The target is a methyltransferase from Mycobacterium.

Target sequence: MPSATGCHRRRPEGSSKTWVSASAARQALYLEFGVFDGGSMRWWSQHLPHTEARLIGFDTFEGLPQDWRPGLGAGHFAVGGEPPKIDDARVSFVVGWFDDSLPKFEIPEHDQLIINVDCDVYSSAATVLSWAEPFLKPGTLIYFDEFPDRDHEMRAFKELMARSPREFRPLATARGHHWLFEVVK

Starting binder sequence: MSDDDDDYSYLIELLFQLLEKAYKKSDDDDDKEKRKKILKEYKELAKEVAGDNEELKKIVNKLEKEIFF

Backbone model:
């Protein structure tokens, strides 16, 4: 009988986000690249267990131009580098373009890495995956929110697959749109 | 085939590339049960991608035949 290898890991039942939240390690580090209004970060804040987990969102947080005013009563845009407000001490944000912010980012200690790639465009996804490459290890999870675009996120991931010695296992999908991959070697 | 179908067919091809790598690494006799599980898992994922789309279903069937015959 094979002993403590990861090859016995069960395929998720139900949605991939629900499975990840239920199975996350005590010191899970959740990194989200592409935060926008914070809907996904808020969902993960509400569903990722353990007080030792960390959730870090990366975005420019630049929305519509400063002089554009839909709904004049607001008085200012919800942009200009302001991350969403999420009432969870485990949550933090890194503001800036990935090319600027990632070289300065010191990855925190963790016993599991969970990466959500929600970049939409190839150059951003490729930058993120290239940056993450040295941190990939067995048990790392990579989630894609809108994967089926052969010119963008799929392309970036295929390029990672071609150059990396790591083996990637697809664990789950939501109708081909959302994808969860695991690093297994 | 529509642009969306092209992306999903490309995705199915990617899944079979991953399956082929996983299958080759488990060609030991002791890994026979792992190979069955891997194949089942990838088939279930490919079926979910294809859904009710008959052209995508044909692609899934073609790729299974080409890779594992």
């Amino acid at each position: 009988m094979p002993s403590a290898t990861g090859c016995h890991r069960r395929r998720p039942e139900g949605s991939s986000k629900t499975w990840v939240s239920a199975s996350a390690a005590r010191q899970a580090l959740y990194l989200e690249f592409g935060v926008f209004d914070g809907g996904s970060m808020r969902w993960w804040s509400q569903h990722l267990p353990h007080t030792e987990a960390r959730l870090i969102g990366f975005d420019t947080f630049e929305g519509l131009p400063q002089d554009w005013r839909p709904g004049l009563g607001a008085g200012h845009f919800a942009v200009g580098g302001e991350p969403p407000k999420i009432d969870d001490a485990r949550v933090s944000f890194v503001v800036g373009w990935f090319d600027d912010s990632l070289p300065k980012f010191e990855i925190p200690e963790h016993d599991q890495l969970i990466i959500n790639v929600d970049c939409d465009v190839y150059s951003s996804a490729a930058t993120v995956l290239s940056w993450a490459e040295p941190f990939l290890k067995p048990g790392t999870l990579i989630y894609f929110d809108e994967f089926p675009d052969r010119d963008h996120e799929m392309r970036a991931f295929k390029e990672l697959m071609a150059r990396s010695p790591r083996e990637f296992r697809p664990l789950a999908t939501a109708r081909g749109h959302h994808w969860l991959f695991e690093v297994v070697k | 085939m529509s642009d969306d179908d092209d992306d999903y067919s490309y995705l199915i091809e990617l899944l079979f590339q991953l399956l082929e790598k996983a299958y080759k690494k488990s060609d030991d006799d002791d890994d026979k049960e792992k190979r069955k599980k891997i194949l089942k898992e990838y088939k279930e994922l490919a079926k979910e991608v294809a859904g009710d789309n008959e052209e995508l279903k044909k692609i899934v069937n073609k790729l299974e035949k080409e890779i594992f015959f």

All structures and binding changes described here are computational predictions, not laboratory measurements.

## Candidate 1

Y10I + L14H is far inferior to the starting design by the score and yields no reliable bound structure. In the binder's first helix, Tyr10 originally hydrogen-bonds to target Lys158, while Leu14 rests against target Phe147, Lys158 and Met161. Isoleucine cannot form that bond, and polar histidine probably suits the largely nonpolar patch poorly.

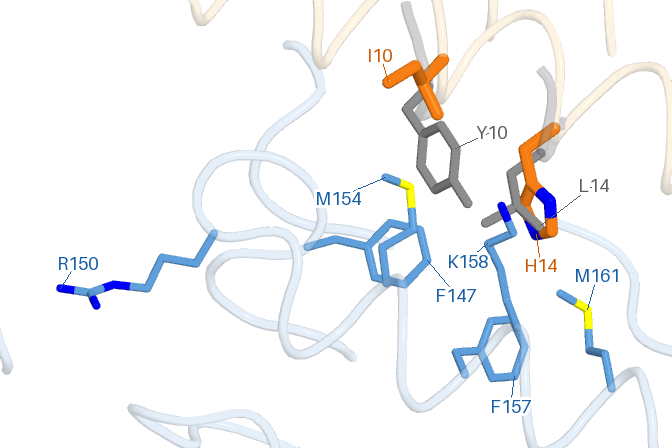
L14H and Y10I near target Phe147, Lys158 and Met161, with old side chains gray, new ones orange and target residues blue. Only one of the repeated predictions is pictured each time, with dashes for its possible hydrogen bonds; the text goes by what most predictions agree on, which may be fewer bonds.

## Candidate 2

L11H + L18F + A22I + E41G is expected to reduce affinity sharply, and its placement is uncertain. Binder Leu11 normally contacts target Phe147, Met154 and Trp179, and Leu18 contacts target Met161, Phe168, Pro170 and Phe181. Polarity at the first site or a rigid ring at the second may disrupt packing. Glycine also removes the second helix's salt bridge to target Arg169.

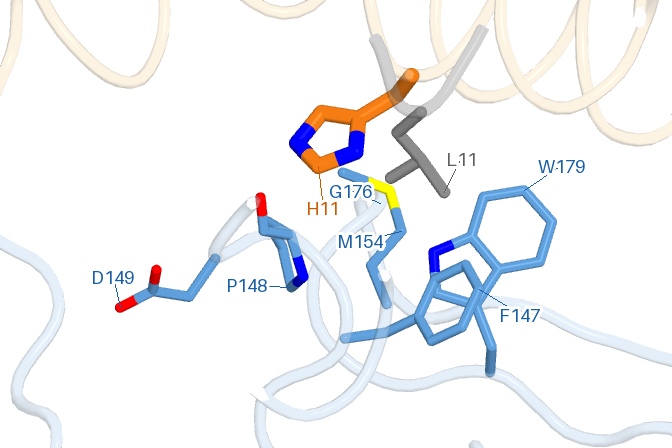
L11H beside target Phe147, Met154 and Trp179.

## Candidate 3

L14I + L15D + K34R comes out far behind in the prediction, without a dependable binding mode. Binder Leu15 lies against target Pro170 and Trp179, where burying a charged aspartate is probably costly. Isoleucine also reshapes the contact at position 14, whereas binder Lys34 has no stable target contact to lose.

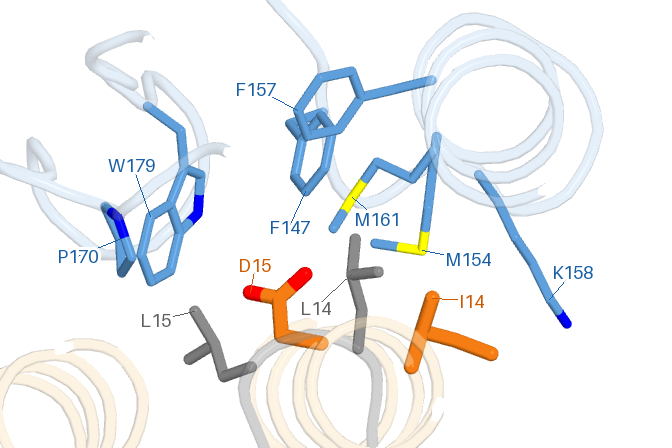
L14I and L15D near target Phe147, Met161, Pro170 and Trp179.

## Candidate 4

D3E + Y10E is superior by the score and becomes the working design. Binder Glu3 reaches target Arg150, forming a salt bridge that the shorter aspartate lacks. Binder Glu10 retains contact with target Arg150 and Met154 and replaces tyrosine's hydrogen bond to target Lys158 with a salt bridge. Both acids complement this basic patch, although their contributions cannot be separated.

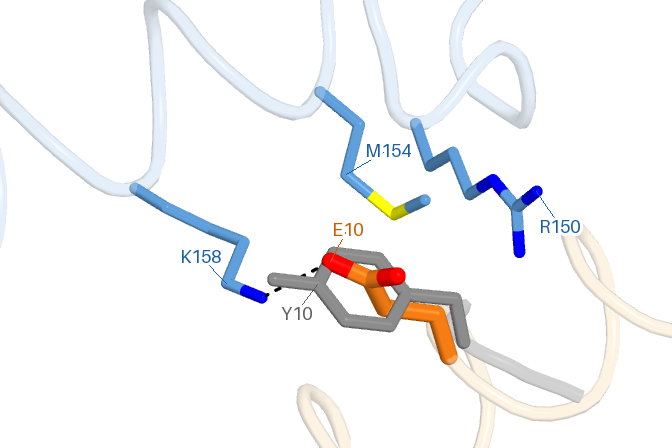
Y10E with target Arg150, Met154 and Lys158.

## Candidate 5

With E41H + V49D, predicted affinity falls steeply and no credible complex emerges. Both mutations lie in the binder's second helix. Histidine gives up the salt bridge to target Arg169, and aspartate puts a charge where valine meets target Trp179, a likely mismatch for that aromatic surface.

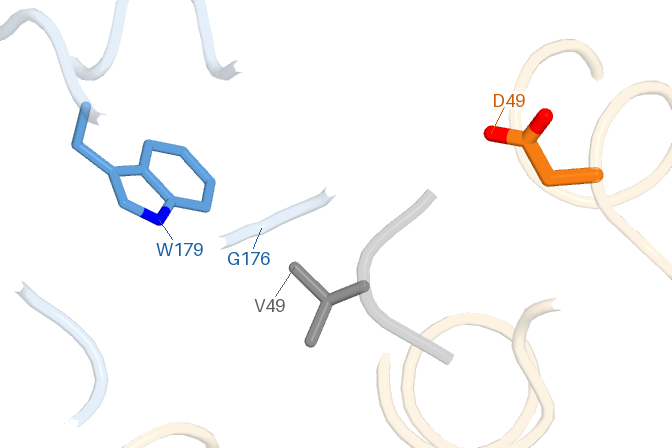
V49D, overlaid on the earlier design's pose, near target Gly176 and Trp179.

## Candidate 6

L14F + K25E + K37L + E41M comes out behind the working design in the prediction. Binder Phe14 gains target Phe181 but loses Met154, and Glu25 trades a salt bridge with target Glu167 for one with Lys185. Binder Leu37 only grazes the target. Met41 cannot pair with target Arg169, and binder Asp6 and Asp7 lose interactions with target Arg150, so no single cause stands out.

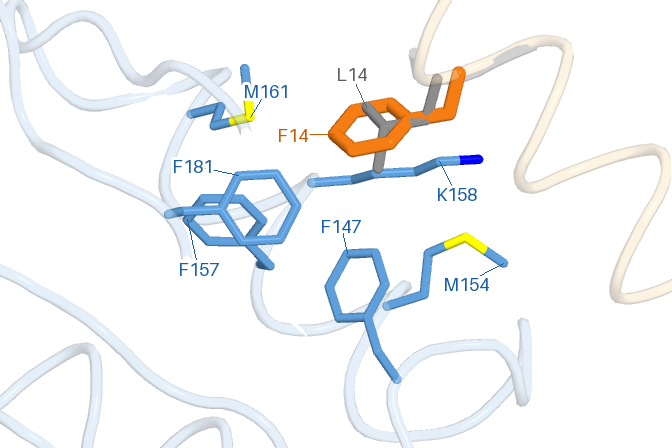
L14F among target Phe147, Met154, Met161 and Phe181.

## Candidate 7

D7A + Y8M + E41Y + V49M is markedly inferior by the score, with no trustworthy pose. Binder Asp7 normally holds target Arg150 through a salt bridge and a backbone hydrogen bond, and alanine's side chain can supply neither. This loss is a plausible cause, but the binder's contacts with target Pro148, Arg169 and Trp179 are altered at the same time.

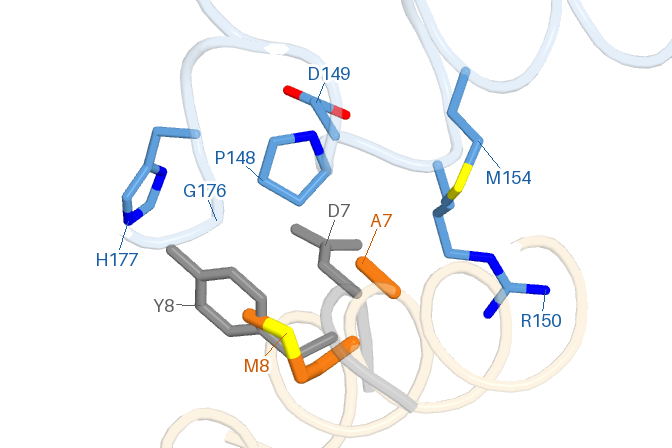
D7A and Y8M near target Pro148, Asp149 and Arg150.

## Candidate 8

L18I + Y42N is expected to reduce affinity. Binder Ile18 keeps target Met161 and Pro170 but loses Phe181, suggesting that a side chain branched near the backbone fills this site less well. In the second helix, Asn42 still touches target Pro170, though it offers less nonpolar surface than tyrosine.

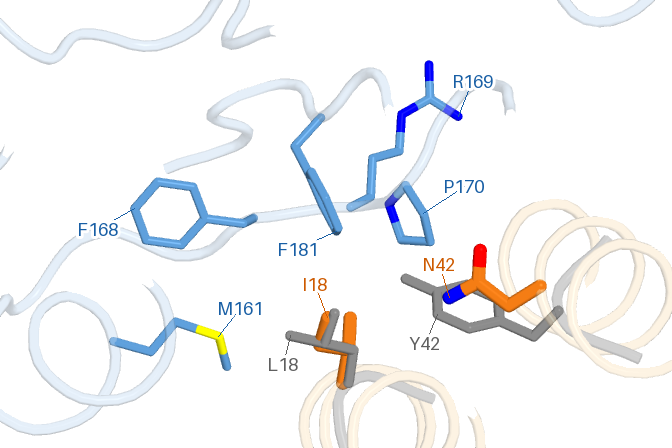
L18I and Y42N near target Met161, Pro170 and Phe181.

## Candidate 9

The prediction puts E3K + E41D + L45V far behind. Binder Lys3 pairs with target Asp149 but sits near the like-charged Arg150, while Asp41 preserves the bridge to target Arg169. Shortening binder Leu45 to valine retains target Trp179 but loses Pro170. Charge repulsion and looser packing may both contribute.

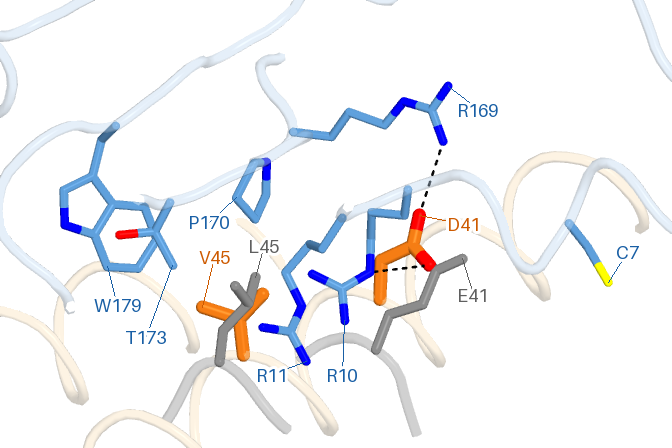
L45V and E41D near target Arg169, Pro170 and Trp179.

## Candidate 10

E3K + Y8H + E10Y + E41R is inferior by the score. Binder Lys3 again switches from target Arg150 to Asp149, and Tyr10 returns to a hydrogen bond with target Lys158. Binder His8 maintains contact with target Pro148, but Arg41 faces target Arg169. Removing acids and adding bases probably works against these positively charged sites.

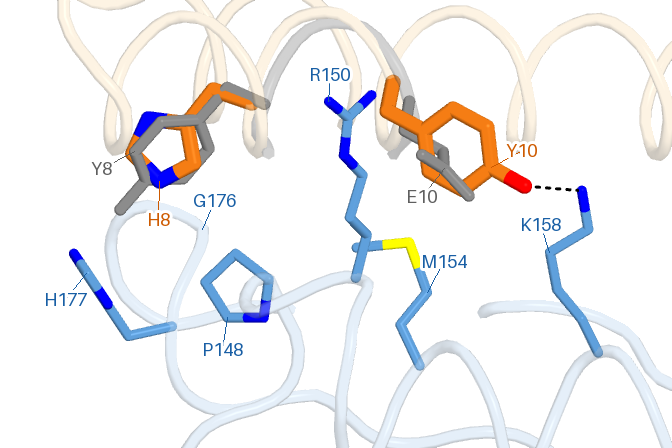
E10Y and Y8H near target Pro148, Arg150 and Lys158.

## Candidate 11

L11K + E41I is expected to reduce affinity greatly and gives no well-defined complex. Lysine brings a charge to the binder position surrounded by target Phe147, Pro148, Met154 and Trp179. Together with the earlier histidine variant, this suggests a need for a nonpolar residue, although both candidates also lose the bridge to target Arg169.

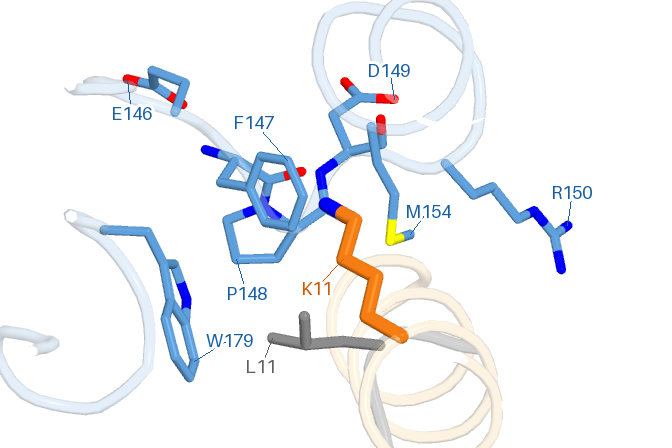
L11K, overlaid on the earlier design's pose, near target Phe147, Met154 and Trp179.

## Candidate 12

Y8F + L18M + E54P comes out ahead in the prediction, and all three mutations enter the working design. Binder Phe8, lacking tyrosine's hydroxyl, contacts target Gly176 and His177 as well as Pro148. Binder Met18 adds target Phe168 to Met161, Pro170 and Phe181, perhaps because its flexible chain fits where isoleucine and phenylalanine may not. Pro54, in the binder's third helix, makes no lasting target contact.

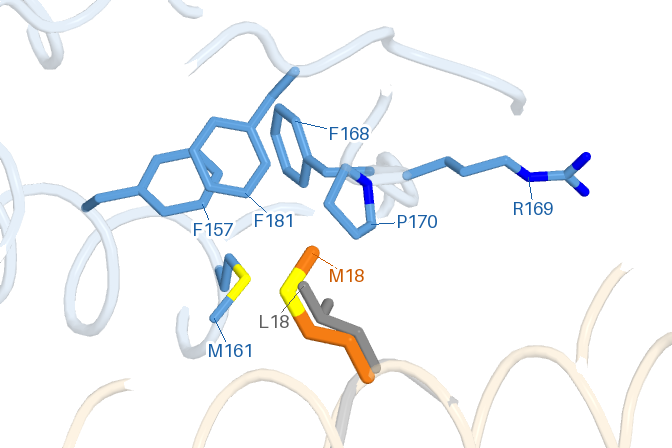
L18M among target Met161, Phe168, Pro170 and Phe181.

## Candidate 13

D4E + D6K + S9A + L11V is expected to enhance affinity and is carried forward as the working design. Binder Val11 keeps target Phe147, Met154 and Trp179 and adds Pro148, so a smaller hydrophobic residue appears to fit. Binder Lys6 gives up a salt bridge to target Arg150, Glu4 only brushes target His177, and Ala9 makes no steady contact. These contacts do not clearly explain the gain.

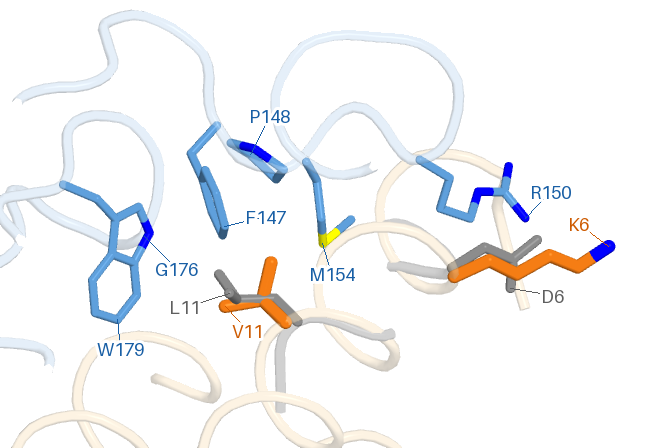
L11V and D6K near target Phe147, Pro148, Arg150 and Trp179.

## Candidate 14

E3I + F8M + K37Q + E41A is about level by the score, and the working design is retained. Binder Met8 preserves phenylalanine's contacts with target Pro148, Gly176 and His177, while Gln37 stays clear of the target. Binder Ile3 and Ala41 forfeit the bridges to target Arg150 and Arg169. Those bridges appear dispensable here, so losing Glu41 is unlikely to explain the earlier large declines by itself.

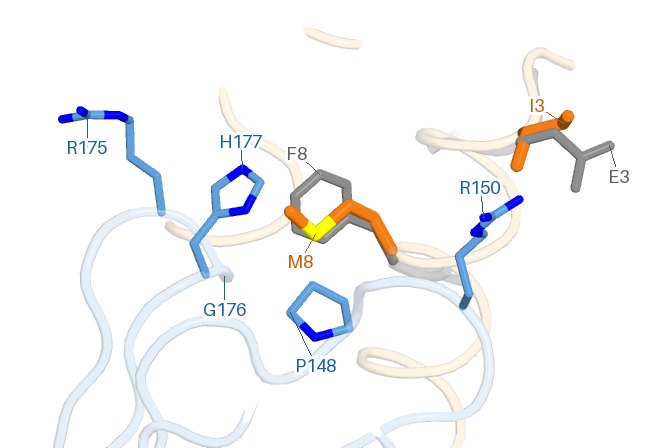
F8M and E3I near target Pro148, Arg150, Gly176 and His177.

## Candidate 15

L15F + K25L + K37G + L45V falls far behind in the prediction, leaving the binding mode unresolved. Binder Leu15 and Leu45 both contact target Pro170 and Trp179, so enlarging one and shortening the other may spoil their joint fit. Leu25 also removes the bridge to target Glu167, and Gly37 may destabilize the binder's second helix.

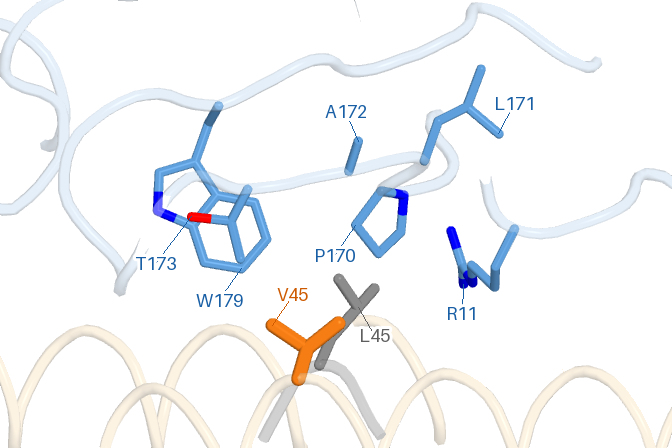
L45V, overlaid on the earlier design's pose, near target Pro170, Ala172 and Trp179.

## Final design and target preferences

Candidate 13 is the best design overall, far superior to the start by the score and with a confidently predicted interface. It carries D3E + D4E + D6K + Y8F + S9A + Y10E + L11V + L18M + E54P.

Final binder sequence: MSEEDKDFAEVIELLFQMLEKAYKKSDDDDDKEKRKKILKEYKELAKEVAGDNPELKKIVNKLEKEIFF

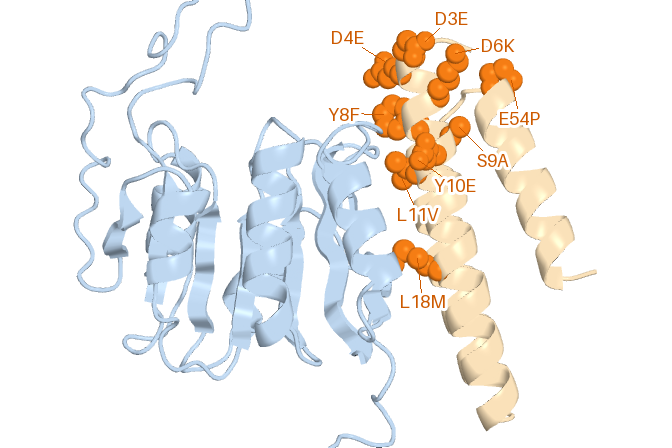
The final complex, with the target pale blue, the binder pale orange and side chains that differ from the start as orange spheres.

The predictions favor a hydrophobic binder face over target Phe147, Met154, Met161, Pro170, Trp179 and Phe181. On the binder, this means valine or leucine at position 11, leucine at 14, 15 and 45, methionine at 18 and valine at 49. Phenylalanine or methionine suits position 8, and Tyr42 adds contact with target Pro170. Beside this face, binder Asp7 and Glu10 complement target Arg150 and Lys158, whereas the acids at binder positions 3 and 41 appear optional.

Since every candidate combines mutations, individual preferences remain inferences. The predictions disfavor polar or charged residues at binder positions 11, 14, 15 and 49, bases at 3 and 41, aromatic rings at 14, 15 and 18, isoleucine at 14 and 18, and shortening Leu45 to valine.